Biochemist: How does this 63-residue minibinder sit on its target, a bacterial tagatose 1,6-diphosphate aldolase?

Starting design: METVELEADDDDEELIRRAARALREIFGNNLDFEARKVGSIFVLRFRFRGESEWTIAIIEPIR

Target: MKFQMDIAPNISTAPLDPGPLKEGELRLELAEFTPHAIHQVPTYHFRMIDAQSGSEAGSINLRLGWDENLTLYAGHFGYGVDEAFRGRRYASRSVTLLKPLAQQHGYTHLWITCNPENIASRRSCELAGAEFIGTVDLPESSQYYARGMRQKCRYRLEVA

Predicted structure:
């Protein structure tokens, strides 16, 4: 039986200048680089800006680290798109825009997780080119478990 | 970042032993290990002896 061992990367966690993050009408604007309120790892917090309207369409954060929580349960990305801007693939396009930044930090791949029933997020992972790896059961000690979740789908995103 | 392929014949102990060997080939022999299974995934913590900080490797099946 074959297995893959992923060893924690030698990554930098000091903030880098992401440069311009634009694709079509979508622009990512860095709001801040601060520890994630829940996961307590260095995190870029971006706004998704629709350049045609000038409105904030959603947000995405990129979490830096390689601990059990990030690699199995939380993933390296969190994102949400406001209802008025759904259907424009902003989540997958935002993930794609951030791949060079992740590579600059030393990653070769990242993890994205979502609830199995969250069809929209699963489609966003697929559209960003992430590979479905499988599901993992949440431990009873997890805050996700406390909120009624039982499993996470895990996707692997190549960024190198 | 390093990714290593491993083979084992349905034997968790043998898989962990092979993973530890691969890590010793990369980092040398002076390592502590702890392993934990999460479903079909293994979390292998390791560190240089005498240091306090752990590093992890995630081991999961290839389809």
């Amino acid at each position: 039986m074959k297995f893959q061992m992923d060893i924690a990367p030698n990554i930098s966690t000091a903030p880098l200048d992401p440069g311009p993050l634009k694709e079509g009408e979508l622009r990512l604007e860095l709001a801040e680089f601060t520890p994630h309120a829940i996961h307590q790892v260095p995190t870029y917090h971006f706004r998704m800006i629709d350049a045609q309207s000038g409105s904030e369409a959603g947000s995405i954060n990129l979490r830096l680290g390689w601990d059990e929580n990030l690699t199995l349960y939380a993933g390296h990305f969190g994102y949400g798109v406001d209802e008025a801007f759904r259907g424009r693939r902003y989540a997958s396009r935002s993930v794609t825009l951030l791949k060079p930044l992740a590579q600059q930090h030393g990653y070769t791949h990242l993890w994205i997780t979502c609830n199995p029933e969250n069809i929209a997020s699963r489609r966003s992972c697929e559209l960003a080119g992430a590979e479905f790896i499988g599901t993992v059961d949440l431990p009873e000690s997890s805050q996700y478990y406390a909120r009624g979740m039982r499993q996470k789908c895990r996707y692997r995103l190549e960024v190198a | 970042m390093e990714t290593v392929e491993l083979e084992a014949d349905d034997d968790d102990e043998e898989l962990i032993r092979r993973a530890a060997r691969a890590l010793r080939e990369i980092f040398g022999n002076n390592l502590d290990f702890e392993a934990r299974k999460v479903g079909s995934i293994f979390v292998l913590r390791f560190r240089f002896r005498g240091e306090s900080e752990w590093t992890i490797a995630i081991i999961e099946p290839i389809r």

Structural biologist: The binder's first and fourth strands flank the target's N-terminal strand, pairing with it through backbone hydrogen bonds. Its helix covers target Phe3, Met5 and Ile7, while its middle strands reach target Glu68 and Leu72. Every structure and binding effect we discuss is computed, and none is measured. Each round mutates the incumbent, the best design so far.

Biochemist: Does Leu23Tyr/Ile41Met cost us anything in binding?

Structural biologist: Yes, predicted binding falls sharply. In the incumbent, helix residue Leu23 rests against target Met5 and Ile7, and third-strand Ile41 against target Leu72 and Arg154. The variant cannot be placed reliably. Tyrosine may be too bulky here, but either mutation could be responsible.

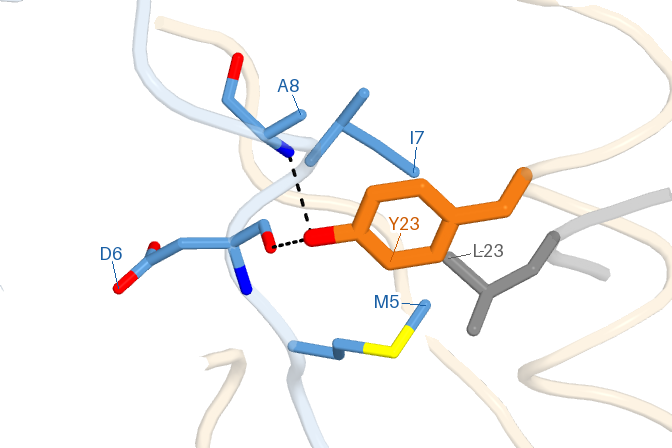
Leu23Tyr near target Met5, Asp6, Ile7 and Ala8, with the old side chain gray, the new one orange and target residues blue. The close-ups each come from a single predicted structure, whose polar contacts are dashed; the discussion ignores those that don't recur across predictions.

Biochemist: What does Leu15Glu do to binding?

Structural biologist: Decline, by prediction. This helix position touches target Phe3 with either side chain, and new contacts appear elsewhere. A carboxylate is probably a poorer neighbor than leucine for that nonpolar ring.

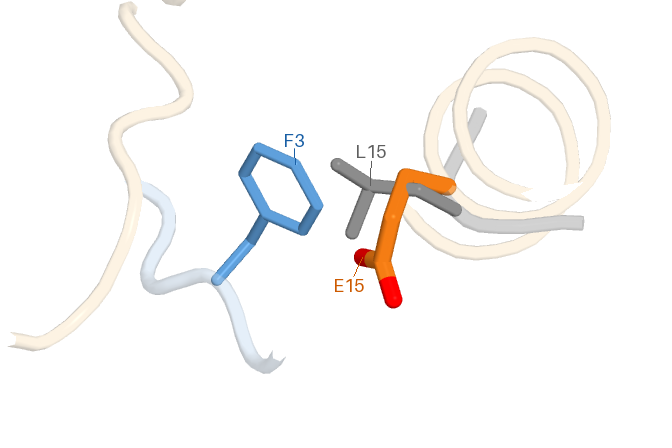
Leu15Glu beside target Phe3.

Biochemist: Would Ala22Arg bind better or worse than the incumbent?

Structural biologist: Neither; it is predicted to bind about the same and is not kept. From the helix, alanine only grazes target Met5. Arginine makes fuller contact, without evident benefit.

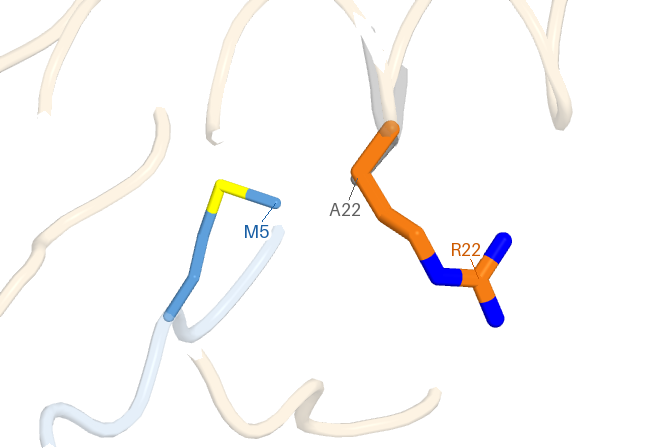
Ala22Arg beside target Met5.

Biochemist: Do we lose any binding with Leu23His/Ile62Val?

Structural biologist: Yes, a large loss is predicted. Binder Leu23 normally meets target Met5 and Ile7, while loop residue Ile62 lies along target Lys2, Phe3 and Gln4. No trustworthy pose emerges for the variant. Polar histidine may suit the hydrophobic patch poorly, though its effect is not isolated.

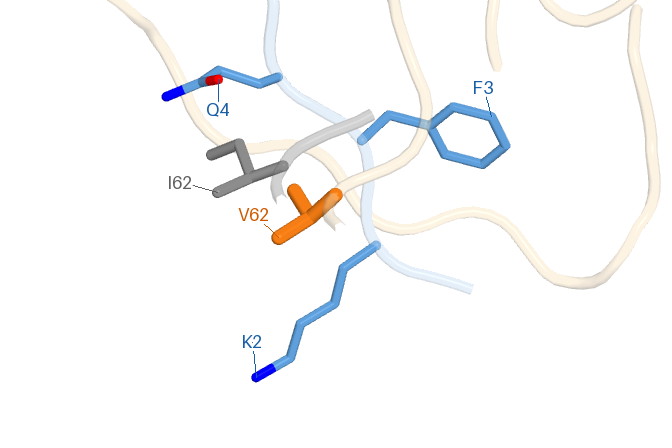
Ile62Val near target Lys2, Phe3 and Gln4.

Biochemist: Give me a verdict on Ile56Leu.

Structural biologist: Improvement, in predicted binding, making this the incumbent. Both fourth-strand residues form a backbone hydrogen bond with target Ala8 and touch target Trp66 and Asp67, so the contacts don't explain the gain. Leucine branches farther from the backbone and may fit more comfortably.

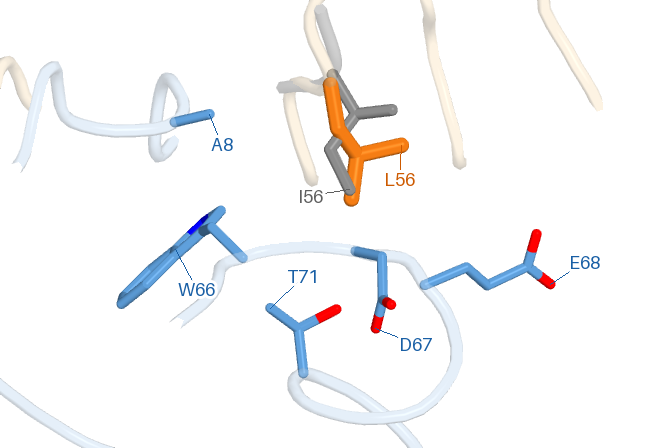
Ile56Leu among target Ala8, Trp66, Asp67, Glu68 and Thr71.

Biochemist: Is Leu6Asp/Leu23Val better or worse than that?

Structural biologist: Worse, as modelled. Binder position 6 loses its backbone bond to target Phe3, and its first-strand neighbors Glu2 and Val4 lose theirs to target Ile7 and Met5. In the helix, the shorter Val23 reaches target Met5 but no longer Ile7. Either change could matter.

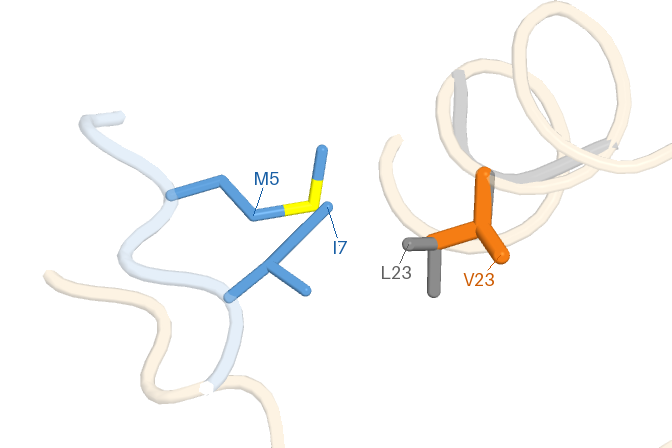
Leu23Val beside target Met5 and Ile7.

Biochemist: Does Leu6Pro/Arg63Gln carry a cost?

Structural biologist: Yes, computed binding weakens. The first strand loses the same backbone bonds, and the binder's terminal residue gives up a hydrogen bond to the backbone of target Ile133. Proline lacks the amide hydrogen used in strand pairing, a plausible cause, but the mutations come together.

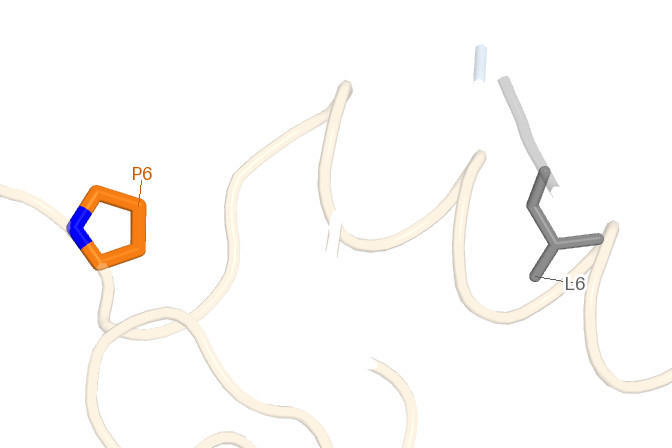
Leu6Pro, with the old binder laid onto the new pose.

Biochemist: How would you sum up Leu15Tyr?

Structural biologist: A steep decline in predicted binding. Tyrosine keeps leucine's contact with target Phe3 and adds a hydrogen bond to the backbone of target Met1, but binder Phe27 leaves target Ile7. The larger ring may shift how the helix sits.

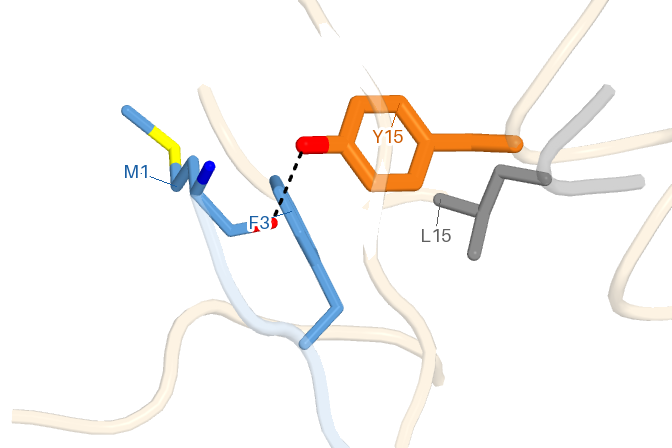
Leu15Tyr near target Met1 and Phe3.

Biochemist: Would Leu6Asp alone bind better or worse?

Structural biologist: Worse than the incumbent, by prediction. The first strand again loses its backbone bonds to target Phe3, Met5 and Ile7, although the helix picks up contacts with target Met1. This mutation therefore suffices to undo the modelled pairing, perhaps because aspartate is charged and a poor strand former.

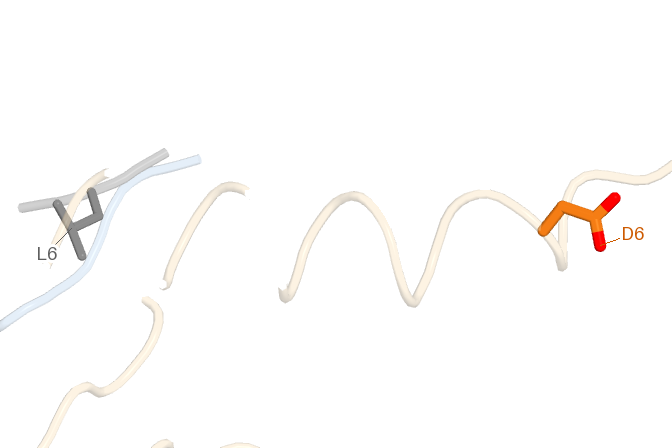
Leu6Asp, with the old binder superimposed on the new pose.

Biochemist: Does Met1Phe/Pro61Leu cost us binding?

Structural biologist: Yes, a loss is expected. At the binder's N-terminus, phenylalanine retains target Pro9 and Thr108 and adds Asp6 and His109. Fourth-strand Leu61 retains target Phe3 and adds target Met1. The interface broadens, so the contacts leave the loss unexplained.

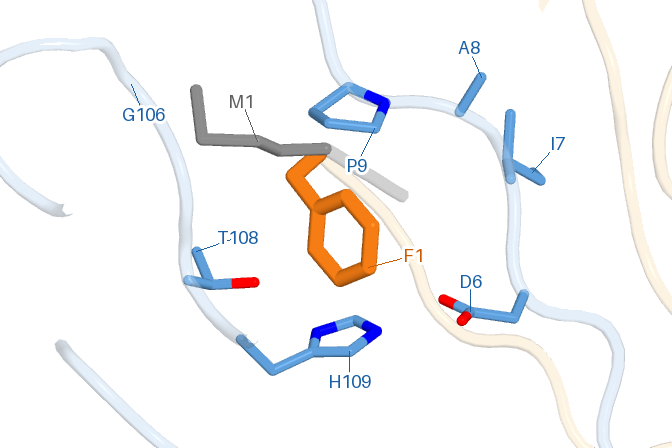
Binder Met1Phe near target Asp6, Pro9, Thr108 and His109.

Biochemist: What is the word for Thr3Ser/Leu56Val?

Structural biologist: Decline, as computed. First-strand Thr3 leans on target Gln4 and Asp6, whereas serine hydrogen-bonds to Gln4. Binder Val56 still touches target Trp66 and Asp67, but its backbone bond moves from target Ala8 to Trp66. Valine may seat the strand less well, though serine could contribute.

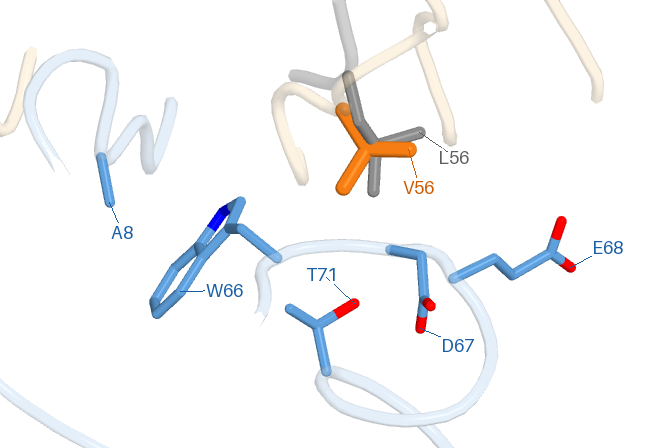
Leu56Val near target Ala8, Trp66 and Asp67.

Biochemist: Would Ala19Pro bind more or less well than the incumbent?

Structural biologist: Less well, the prediction says. Alanine nestles against target Met5, which proline hardly reaches, and binder Glu2 and Phe27 lose interactions with target Ile7. Proline probably distorts the helix that carries it.

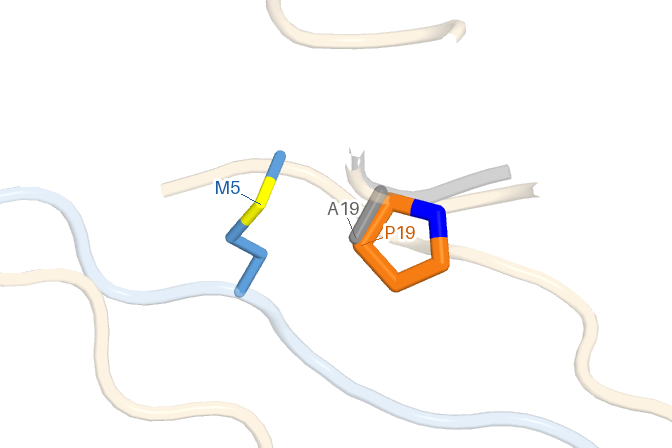
Ala19Pro beside target Met5.

Biochemist: Is there a price for Asp32Glu/Leu56Ile?

Structural biologist: Yes, predicted binding drops. Second-strand position 32 has no lasting target contact either way, and position 56 keeps target Ala8, Trp66 and Asp67. The contacts offer no explanation, but the result agrees with the earlier preference for leucine.

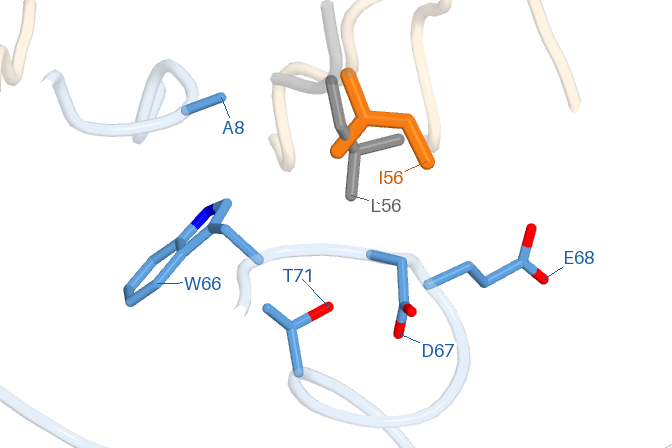
Leu56Ile near target Ala8, Trp66 and Asp67.

Biochemist: Briefly, what follows from Glu2Gln/Glu60Ala?

Structural biologist: A large predicted decline. Both positions keep their backbone bonds, but binder Gln2 no longer lies against target Ile7, and fourth-strand Ala60 cannot make glutamate's salt bridge to target Arg154. I suspect the missing charge, though this pair cannot establish that.

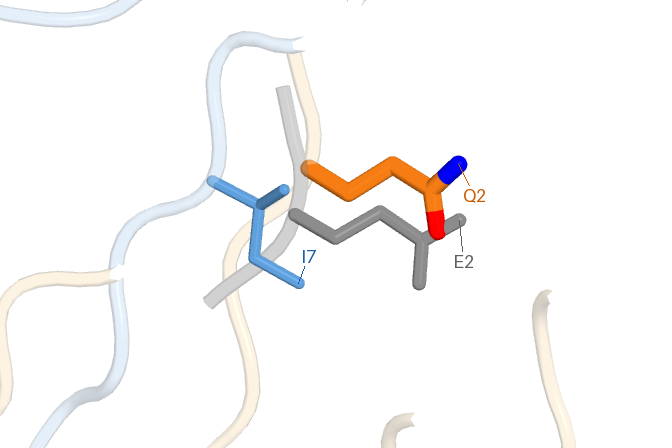
Glu2Gln beside target Ile7.

Biochemist: Would Glu13Arg/Val43Leu bind better or worse?

Structural biologist: Better, by prediction, and both mutations join Leu56 in the incumbent. Helix position 13 makes no steady target contact before or after. On the third strand, valine touches target Glu68, while leucine also reaches Leu72. Binder Val38 and Ile58 gain target Leu72 and Thr71, respectively, as binder Ile41 and Leu56 release Leu72 and Trp66. Leucine's reach may improve the fit, but arginine could also contribute.

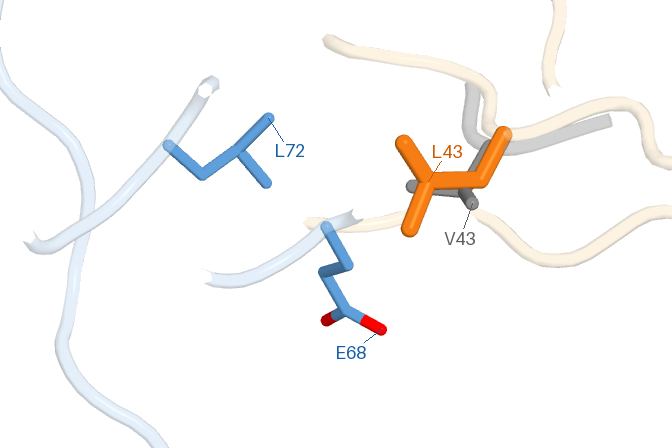
Val43Leu beside target Glu68 and Leu72.

Biochemist: Does Phe27Tyr/Arg36Lys cost anything?

Structural biologist: No, modelled binding holds, and the incumbent stays. In the helix, tyrosine only brushes target Ile7, which phenylalanine contacts fully. On the second strand, lysine preserves arginine's salt bridge to target Glu68, and binder Arg45 adds another, possibly compensating.

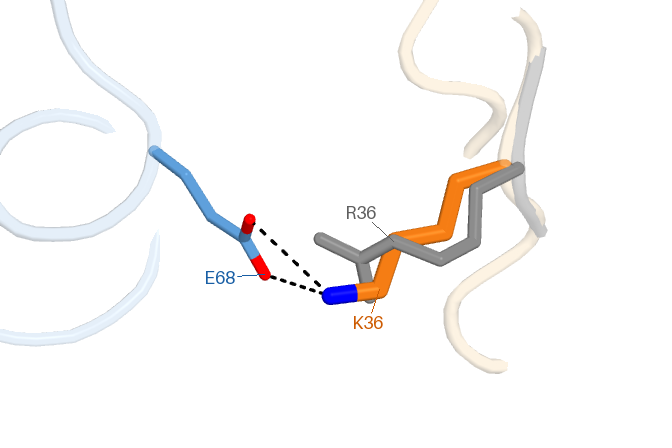
Arg36Lys beside target Glu68.

Biochemist: Describe Glu60Met.

Structural biologist: Decline, and the predicted loss is large. Methionine keeps the backbone bond to target Gln4, removes a like-charge pairing with target Asp6, and settles against Asp6 and Trp111. However, the salt bridge to target Arg154 disappears. Together with the alanine variant, this suggests the bridge is worth more than the added packing.

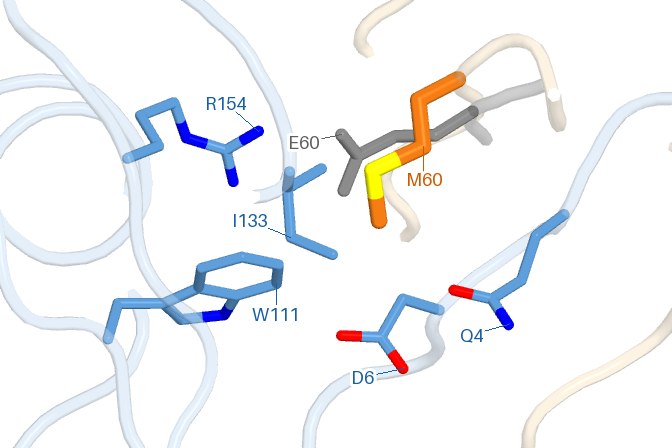
Glu60Met among target Gln4, Asp6, Trp111, Ile133 and Arg154.

Biochemist: Is Ile26Leu/Ile62Glu better or worse than the incumbent?

Structural biologist: Neither; expected binding is about the same, so the pair is not kept. Helix position 26 skims target Ile7 either way. Binder Glu62 loses target Gln4 but retains the backbone bond to Lys2 and contact with Lys2 and Phe3, which may be enough.

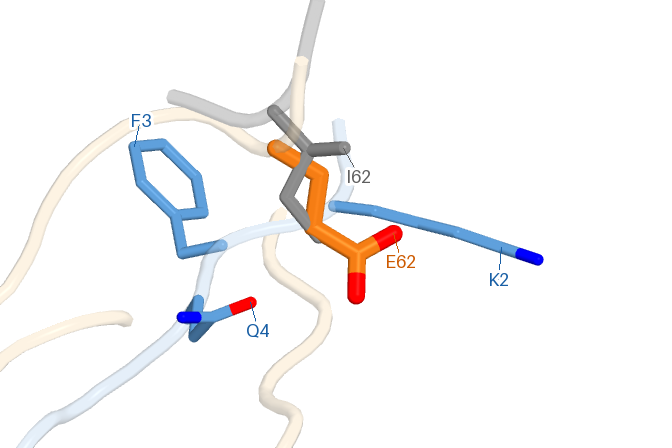
Ile62Glu near target Lys2, Phe3 and Gln4.

Biochemist: Do we give up binding with Phe27Gln/Arg36Leu?

Structural biologist: Yes, a great deal, as computed. Binder Gln27 scarcely reaches target Ile7, and Leu36 cannot form a salt bridge with target Glu68, although binder Arg45 makes one. The tolerated tyrosine and lysine pair keeps a ring and a positive charge, so losing one or both probably matters.

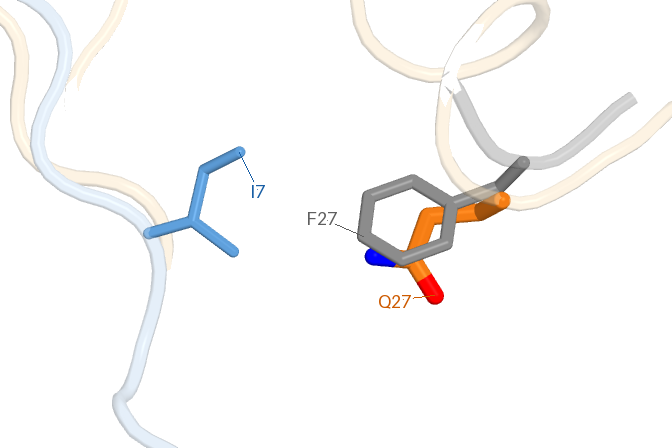
Phe27Gln beside target Ile7.

Biochemist: Which design comes out best overall?

Structural biologist: The one carrying Glu13Arg/Val43Leu/Ile56Leu. It is predicted to bind far better than the start, with a confidently modelled interface.

Final design: METVELEADDDDRELIRRAARALREIFGNNLDFEARKVGSIFLLRFRFRGESEWTLAIIEPIR

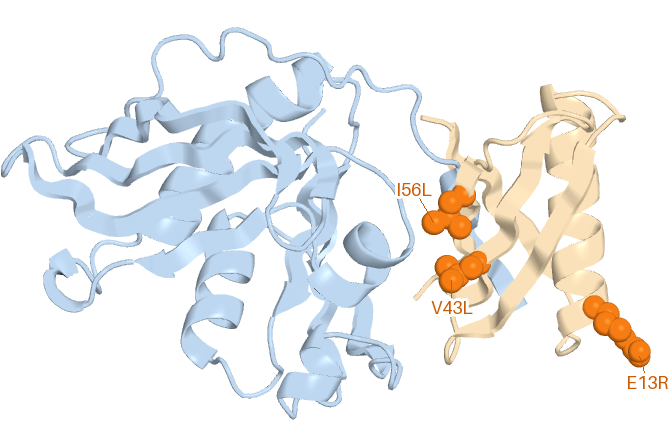
The final complex, with the target pale blue, the binder pale orange and side chains that differ from the start as orange spheres.

Biochemist: What does this target want from a binder?

Structural biologist: The predictions favor backbone pairing along both edges of the target's N-terminal strand, through binder positions 2, 4, 6 and 8 on one side and 56, 58, 60 and 62 on the other. Binder Leu6 appears to support that pairing, and leucine beats isoleucine at 56.

They also favor nonpolar cover for target Phe3, Met5 and Ile7, supplied by binder Leu15, Leu23 and an aromatic residue at 27. Binder Glu60 facing target Arg154 is the best-supported charge pair. A positive residue at 36 facing target Glu68 and a leucine at 43 reaching target Leu72 also look useful, though the evidence for positions 23, 27, 36 and 43 comes only from paired mutations.

The predictions disfavor aspartate or proline at binder position 6, proline at 19, glutamate or tyrosine at 15, and removing the charge at 60. Extra contacts alone are a poor guide, since several variants gain them while predicted binding falls.